# Mutational analysis of a minibinder against a ferritin-like protein

A methionine flanked by histidine and aspartate marks the helical binding site on the target, a ferritin-like diiron domain-containing protein from unclassified Candidatus Micrarchaeota. Every structure and effect described here was computed, and none was measured.

Target sequence: MTRRKVIDLLNTALELEHSARIQYLSHAETLFGLDSEPIIVRLKEIAGDELKHEEMFREQIGALGGVPSMKLAPTLQADGIKKVLEVNLKGETDAIDFYRKILEEIRNSKDELKYEDLRLEHQVRHVIMDEMEHAQELKLLLG

Starting binder, 74 residues: MSFEEYRERLRRRMLRLAERFFRRNGRRMSRWFLEFARRMVEWYLNLLESEEDPLFYDDIFDAFERFLRRIARR

The two are predicted to dock like this:
């Protein structure tokens, strides 16, 4: 069932976004000092982007007739600026790789999804671009 | 317009936008934000040369403008 496979993939993505948002917010509150302030601000802003991704995935899951997940994917703790940046960079690159697989599945399902796949593919591409921006920002902060 | 001419025009537009954003929003935090934005401009421009998925490059200027709005407004 190609439509069901897409719904399952989108729900996995939604759970990743749930955990990414919560992880960014938690990590932001573990950092201290004046040198951390610009990083704290960016982590919280990135968390805001993840919420927008959650809203998009939930909307698309519903439109396909699925039930949006309320679960979290696993989160990781990190101590200190460097570890926080490294953990979240890994998360961003893993998400990019996974979301590209979602694009592949959408393209393989075009006959079953019809025009829904055009909108879904467009939105997933924008999410990937956001995650690529996040990954690049984290890389630059790591120096 | 050649690709190289388009790329250079886009670079200039993006850099001017970044300079206006940082001038208007004050640079009390650090000049690091302007340098960070300049490095992001080069990253966006390098995406134009990627062969993996050219559809990601639609609205590169708009993507950069959204990025600037996120980092300049606190």
């Amino acid at each position: 069932m190609t439509r069901r496979k897409v719904i399952d993939l989108l729900n996995t993505a939604l759970e990743l976004e749930h955990s990414a948002r919560i992880q960014y917010l938690s990590h932001a509150e573990t950092l201290f000092g004046l040198d951390s302030e610009p990083i704290i601000v960016r982590l919280k802003e990135i968390a805001g982007d993840e919420l927008k991704h959650e809203e998009m995935f939930r909307e698309q899951i519903g439109a396909l007739g699925g039930v949006p997940s309320m679960k979290l994917a696993p989160t990781l703790q990190a101590d200190g600026i460097k570890k926080v940046l490294e953990v979240n960079l890994k998360g961003e690159t893993d998400a990019i790789d996974f979301y590209r697989k979602i694009l592949e599945e959408i393209r393989n399902s075009k006959d079953e999804l019809k025009y829904e796949d055009l909108r879904l593919e467009h939105q997933v591409r924008h999410v990937i671009m956001d995650e690529m921006e996040h990954a690049q920002e984290l890389k630059l902060l790591l120096g | 317009m050649s690709f190289e001419e388009y790329r250079e025009r886009l670079r200039r537009r993006m850099l001017r936008l970044a300079e206006r954003f940082f001038r208007r929003n004050g640079r009390r935090m650090s000049r690091w934000f302007l340098e960070f934005a300049r490095r992001m401009v080069e990253w966006y421009l390098n995406l134009l040369e990627s062969e993996e998925d050219p559809l990601f490059y639609d609205d590169i200027f708009d993507a950069f403008e959204r990025f600037l709005r996120r980092i300049a407004r606190r």

Each mutant was compared with the baseline, the best design up to that point. All mutations were in the binder, and target residues are identified as such.

## 1. Positions 52 and 55

Glu52 to Trp with Leu55 to Ala was predicted to be damaging. Loop residue Glu52 had formed a salt bridge with target Arg100, while Leu55, on helix 3, lay against target Arg125. The mutations removed a charge and shortened a hydrophobic side chain, and no reliable binding pose emerged.

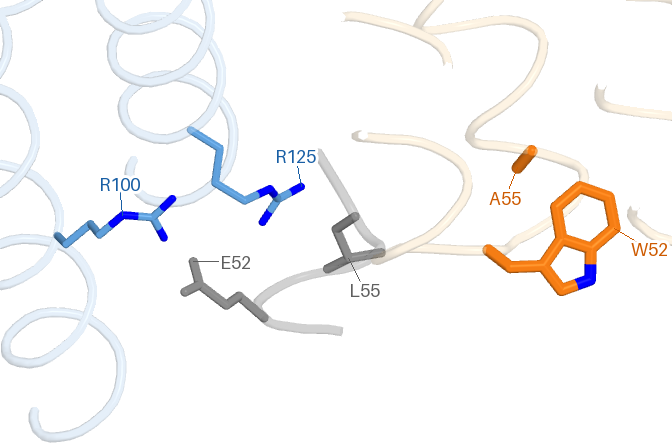
Glu52 to Trp and Leu55 to Ala overlaid on the baseline pose near Arg100 and Arg125, with old side chains gray, new ones orange and target residues blue. Dashes in these pictures mark polar contacts in a single prediction; some don't hold up in repeat predictions, and the text doesn't count them.

## 2. Positions 47 and 63

Leu47 to Trp with Ala63 to His was predicted to be highly advantageous, and became the baseline. On helix 2, Trp47 kept leucine's contacts with target Met129 and Met132. Ala63 had only grazed target Met129 and Glu133, whereas histidine packed against both and hydrogen-bonded to the side chain and backbone of target Asp130. This plausibly outweighed the loss of the Glu52 salt bridge and a Tyr44 hydrogen bond, although neither mutation was tested alone.

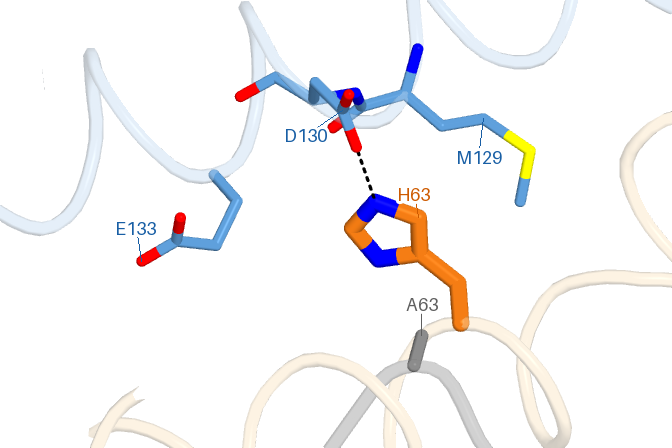
Ala63 to His beside target Met129, Asp130 and Glu133.

## 3. Positions 39, 44, 53 and 56

Combining Arg39 to Gln, Tyr44 to Arg, Asp53 to Lys and Phe56 to Leu was predicted to be severely damaging. The mutant could not be placed reliably. Lys53 reversed a charge that had paired with target Arg107, and Leu56 replaced a ring that had contacted target Leu103, Arg125, Ile128 and Met129.

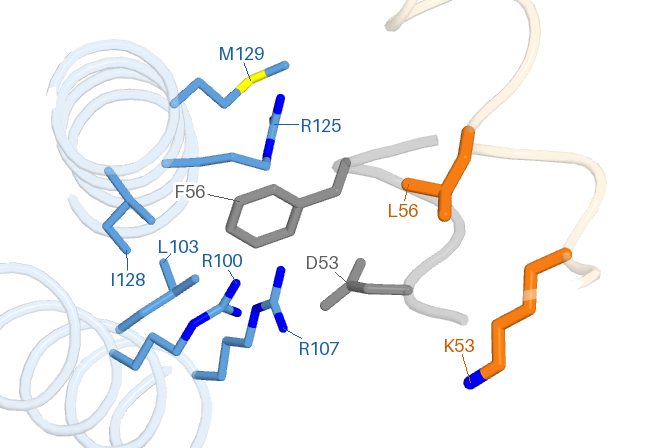
Phe56 to Leu and Asp53 to Lys overlaid on the baseline pose near target Leu103, Arg107 and Arg125.

## 4. Positions 39 and 59

Arg39 to Lys with Asp59 to Val was predicted to be very damaging. Arg39 had rested on target Leu140, and Asp59 had made a salt bridge to target Arg125 and a hydrogen bond to target His126. Valine could form neither, but without a dependable pose the cause remained unresolved.

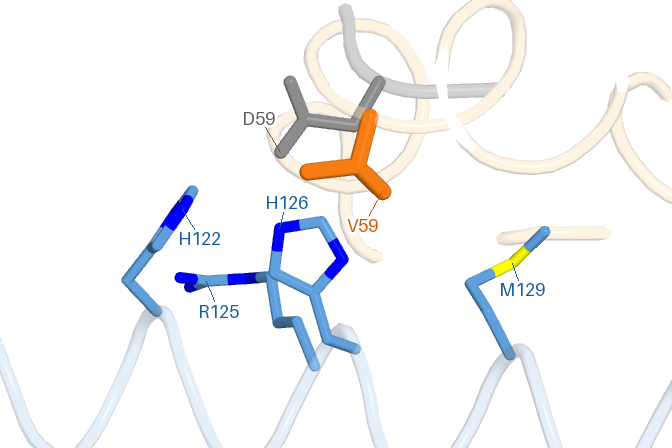
Asp59 to Val beside target Arg125, His126 and Met129.

## 5. Positions 56, 63 and 74

For Phe56 to Asn, His63 to Arg and Arg74 to His, the predicted effect was strongly damaging. The binder shifted, and Asn56 found no stable contact. Arg63 formed salt bridges with target Asp130 and Glu133, but His74 lost those with target Glu45 and Glu137. The new ion pairs apparently could not offset the losses.

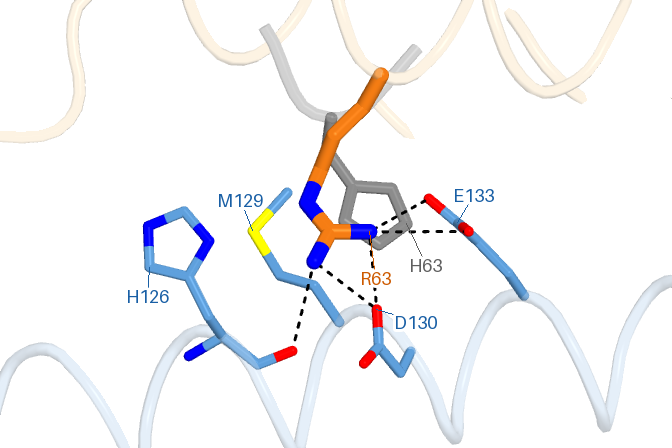
His63 to Arg beside target Met129, Asp130 and Glu133.

## 6. Positions 56, 63 and 74

Phe56 to Leu, His63 to Phe and Arg74 to Tyr were together predicted to be severely damaging. No credible pose resulted. Phenylalanine lacked the nitrogens needed to bond with target Asp130, tyrosine lacked arginine's charge, and leucine offered less packing surface.

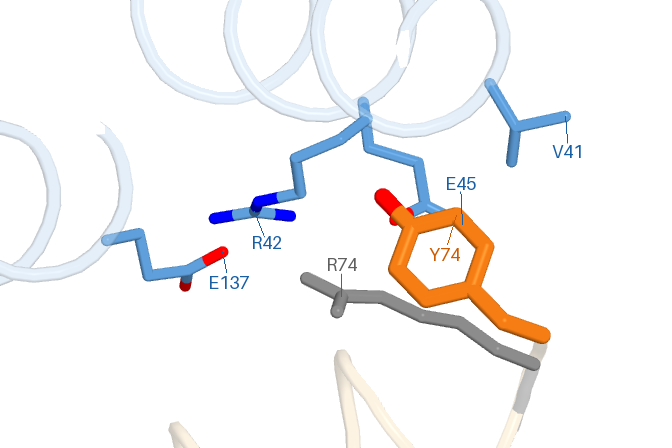
Arg74 to Tyr overlaid on the baseline pose near target Arg42, Glu45 and Glu137.

## 7. Positions 43, 47 and 55

The mutant carrying Trp43 to Tyr, Trp47 to Leu and Leu55 to Asp was predicted to be highly damaging. Trp43 had spanned target Met132, Glu133 and Gln136, with Trp47 covering both methionines. Shrinking both may have weakened this packing, though the pose was too uncertain to tell.

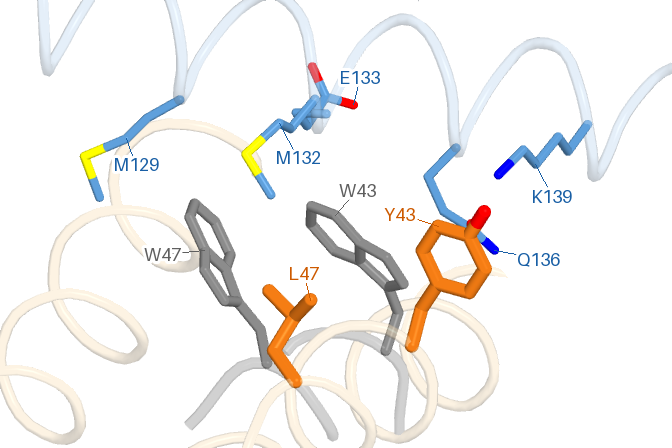
Trp43 to Tyr and Trp47 to Leu overlaid on the baseline pose near target Met129, Met132 and Gln136.

## 8. Positions 55, 56 and 63

Leu55 to Asp, Phe56 to Met and His63 to Ala were likewise predicted to be very damaging. All three original residues had touched target Arg125 or Met129. A flexible chain replaced the Phe56 ring, alanine could not supply histidine's hydrogen bonds, and no convincing complex formed.

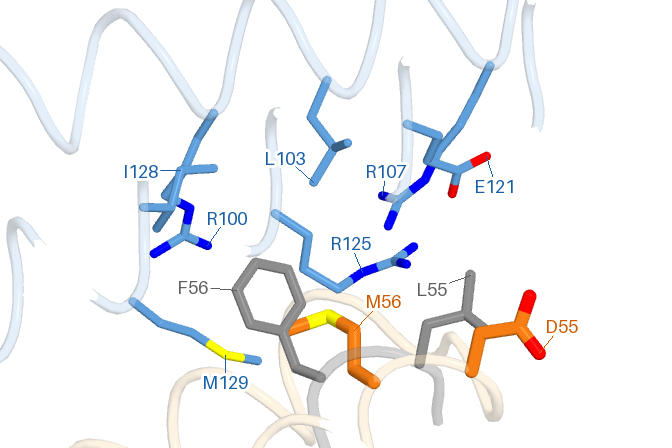
Phe56 to Met and Leu55 to Asp near target Leu103, Arg125 and Ile128.

## 9. Positions 43, 59, 63 and 74

Together, Trp43 to Asn, Asp59 to Thr, His63 to Lys and Arg74 to Lys were predicted to be severely damaging. Lys63 could in principle pair with target Asp130, but the binder had also lost a large aromatic surface and an acid facing target Arg125. Its placement became unreliable.

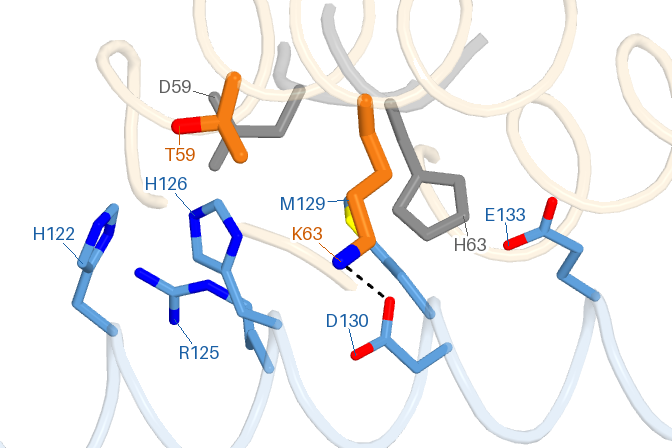
His63 to Lys and Asp59 to Thr near target Arg125, His126 and Asp130.

## 10. Positions 59, 66 and 67

Asp59 to Leu, Arg66 to Tyr and Phe67 to Tyr gave a strongly damaging prediction. Asp59 and Arg66 had both hydrogen-bonded to target His126, and Phe67 had leaned on target Glu133. Disturbing both histidine partners may have mattered, but no trustworthy pose was obtained.

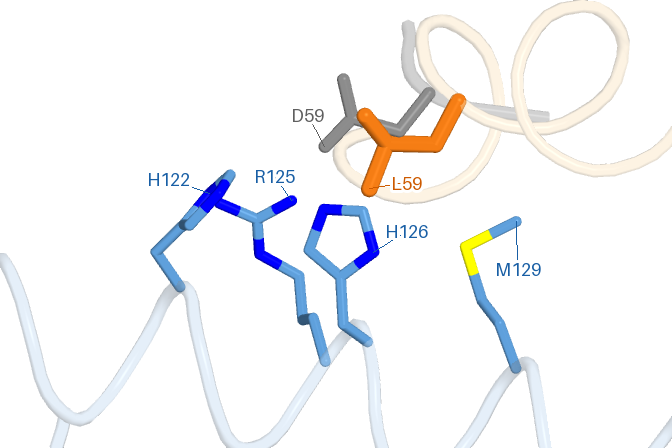
Asp59 to Leu beside target Arg125, His126 and Met129.

## 11. Positions 20, 59 and 62

Arg20 to Glu, Asp59 to Val and Asp62 to Glu were predicted to be advantageous, and were carried forward. Val59 exchanged aspartate's polar bonds for packing against target Arg125, His126 and Met129. The longer Glu62 reached target His126, to which His63 gained a hydrogen bond, while position 20 stayed off the interface. Valine had also appeared in mutant 4, so that result probably reflected Lys39 or the absence of these companion mutations.

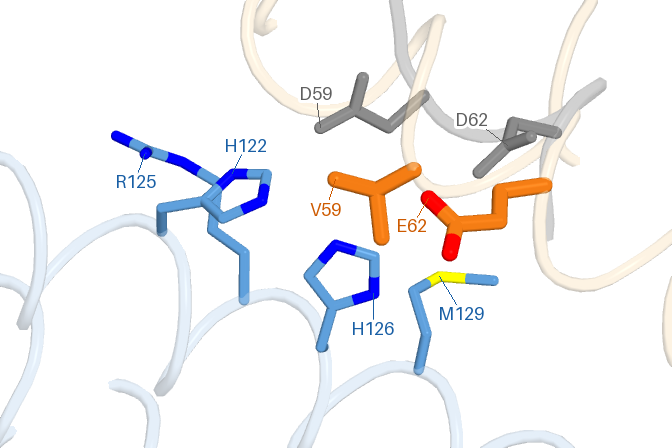
Asp59 to Val and Asp62 to Glu near target Arg125, His126 and Met129.

## 12. Positions 44, 53, 55 and 63

Tyr44 to Phe, Asp53 to Tyr, Leu55 to Phe and His63 to Tyr were predicted to be damaging. Phe44 lost the hydrogen bond to target Glu133, Tyr53 lost the salt bridge to target Arg107, and Phe55 made no lasting contact. Tyr63 still bonded to target Asp130, but Phe56 slipped from target Leu103 and Ile128.

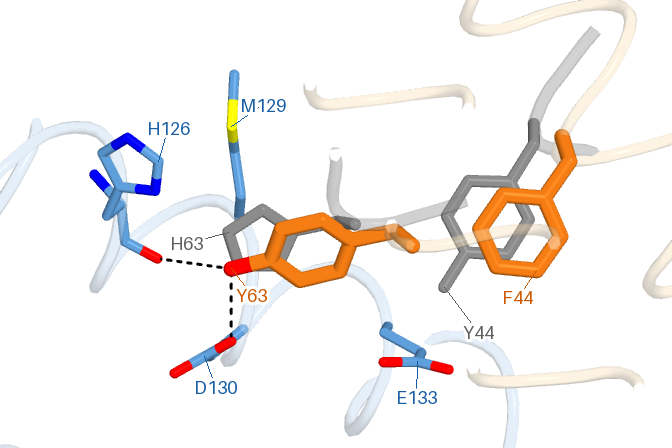
His63 to Tyr and Tyr44 to Phe near target His126, Asp130 and Glu133.

## 13. Positions 25, 55 and 71

Asn25 to Tyr, Leu55 to Gly and Ile71 to Glu were predicted to be highly damaging. Position 25 remained clear of the target, and Gly55 only brushed target Arg125. Glu71 brought a negative charge near target Glu137. Repulsion could explain why binder Trp32 and Met40 lost contacts at that end of the site.

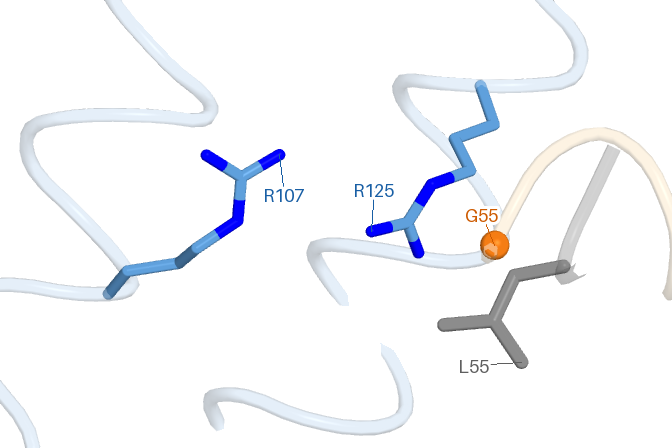
Leu55 to Gly near target Arg107 and Arg125.

## 14. Positions 44, 47, 59 and 63

With Tyr44 to Phe, Trp47 to Leu, Val59 to Asp and His63 to Ser, the prediction was severely damaging. Asp59 regained its salt bridge to target Arg125, but the other three residues scarcely reached target Met129. Their hydrogen bonds to target His126, Asp130 and Glu133 disappeared, probably loosening the center of the interface.

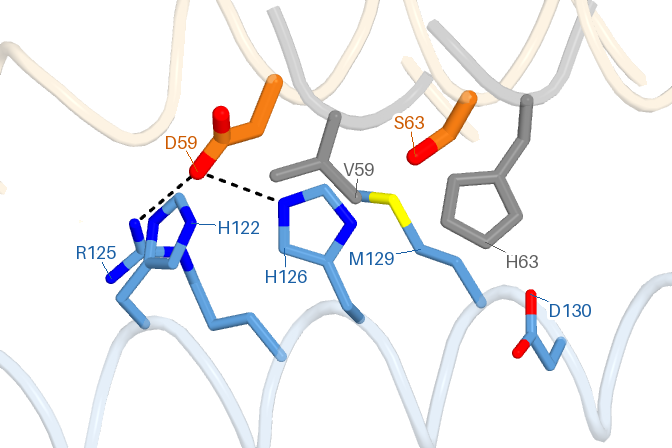
Val59 to Asp and His63 to Ser near target Arg125, Met129 and Asp130.

## 15. Positions 15 and 71

Leu15 to Glu with Ile71 to Glu was predicted to be very damaging. Glu71 again approached target Glu137, and binder Trp32 again left target Leu141. The repetition implicated charge repulsion, although Glu15, away from the interface, might also have disturbed the binder's fold.

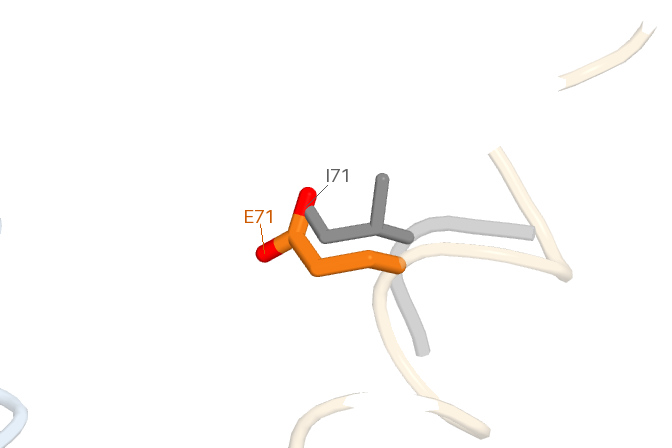
Ile71 to Glu, with no target residue close enough to be drawn.

## 16. Positions 36, 59, 62 and 70

Phe36 to Tyr, Val59 to Ser, Glu62 to Asp and Arg70 to Lys were predicted to be strongly damaging. Phe36 had packed against target Glu137 and Leu140, and Arg70 had paired with that glutamate. The smaller residues at 59 and 62 may have exposed target His126, but the pose was indeterminate.

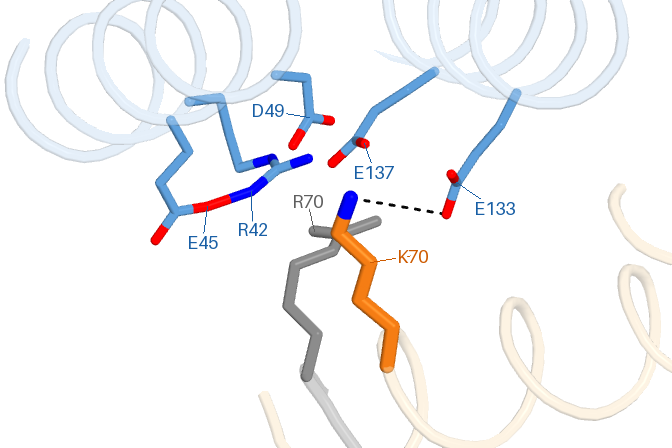
Arg70 to Lys near target Arg42, Glu133 and Glu137.

## 17. Positions 40, 43, 47 and 55

The set Met40 to His, Trp43 to Gln, Trp47 to Val and Leu55 to Trp was predicted to be severely damaging. Three of these mutations reshaped the helix 2 surface that had covered the target from Met129 to Leu140, two of them making it more polar. No dependable pose remained.

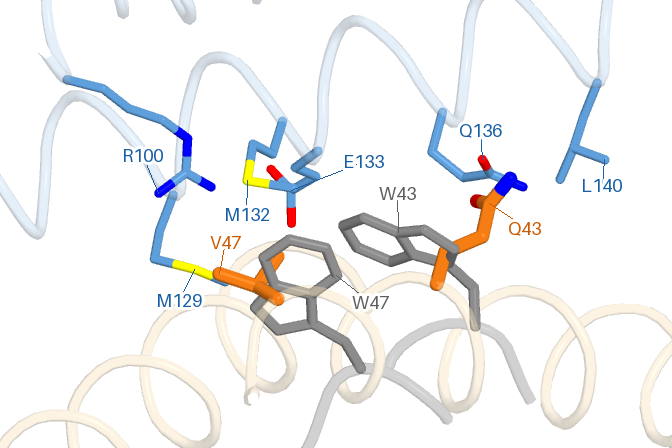
Trp47 to Val and Trp43 to Gln overlaid on the baseline pose near target Met129, Met132 and Gln136.

## 18. Positions 43, 44 and 56

Trp43 to Tyr, Tyr44 to Arg and Phe56 to Leu were predicted to be highly damaging. Three aromatic contacts changed at once, and the binder could not be positioned with confidence. Arginine's potential to pair with target Glu133 apparently did not compensate.

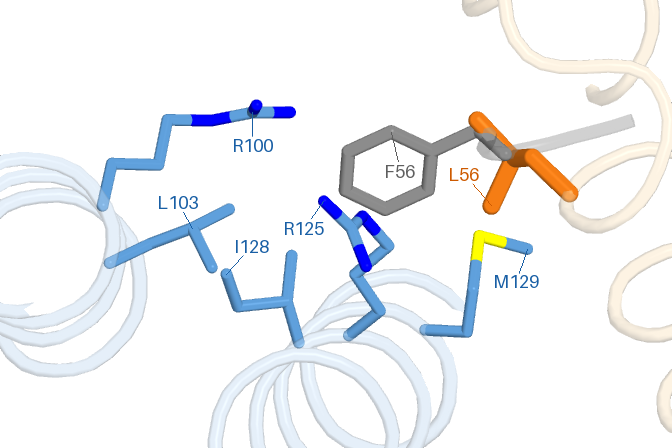
Phe56 to Leu overlaid on the baseline pose near target Leu103, Arg125, Ile128 and Met129.

## 19. Positions 13, 25, 47 and 55

Arg13 to Glu, Asn25 to Tyr, Trp47 to Val and Leu55 to Gly were predicted to be advantageous, and were retained. Val47 still contacted target Met129 and Met132, and Tyr44 gained packing on that first methionine. Gly55 hardly met target Arg125, and positions 13 and 25 lay off the interface, so the contacts did not clearly explain the gain. The recurrence of Tyr25 and Gly55 strengthened the case against Glu71 in mutant 13.

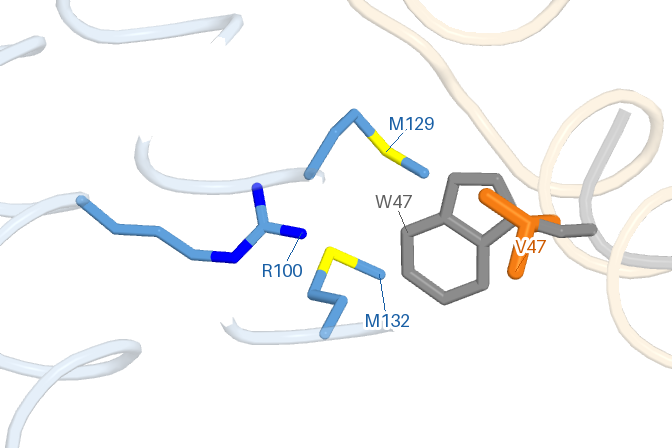
Trp47 to Val near target Arg100, Met129 and Met132.

## What the predictions favored

Mutant 19 was the best design, with a confidently modelled interface and a large predicted advantage over the start.

Final sequence: MSFEEYRERLRREMLRLAEEFFRRYGRRMSRWFLEFARRMVEWYLNVLESEEDPGFYDVIFEHFERFLRRIARR

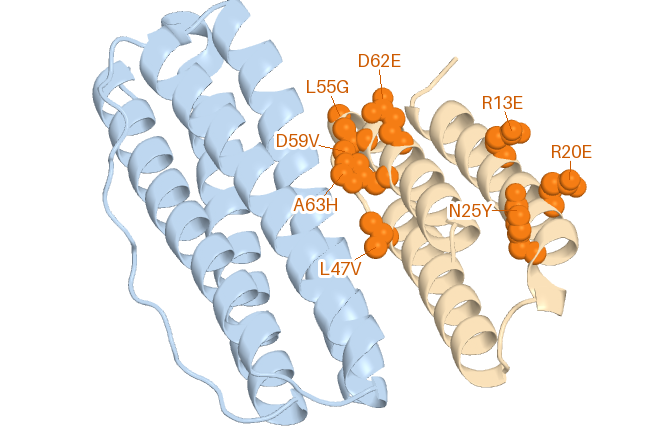
The final complex, with the target pale blue, the binder pale orange and side chains differing from the start as orange spheres.

The predictions favored enclosing target Met129 with binder Tyr44, Val47, Phe56, Val59, Ile60 and His63. Compact valines sufficed at 47 and 59, and position 55 needed no side chain. Every mutant replacing Trp43 or Phe56 fared much worse, which suggested keeping these aromatics, although neither was changed alone. Binder Trp32, Phe36 and Met40 extended the hydrophobic packing to target Leu140 and Leu141.

Around this core, the favored binder offered His63 to bond with target His126 and Asp130, Glu62 to reach His126, and the Tyr44 hydroxyl for target Glu133. Its Asp53 paired with target Arg107 and Arg125, while Arg66 and Arg70 met the acidic row of target Asp130, Glu133 and Glu137. The predictions argued against an acid at binder position 71, small polar replacements for the core aromatics, and stripping the hydrogen bonds around target Met129.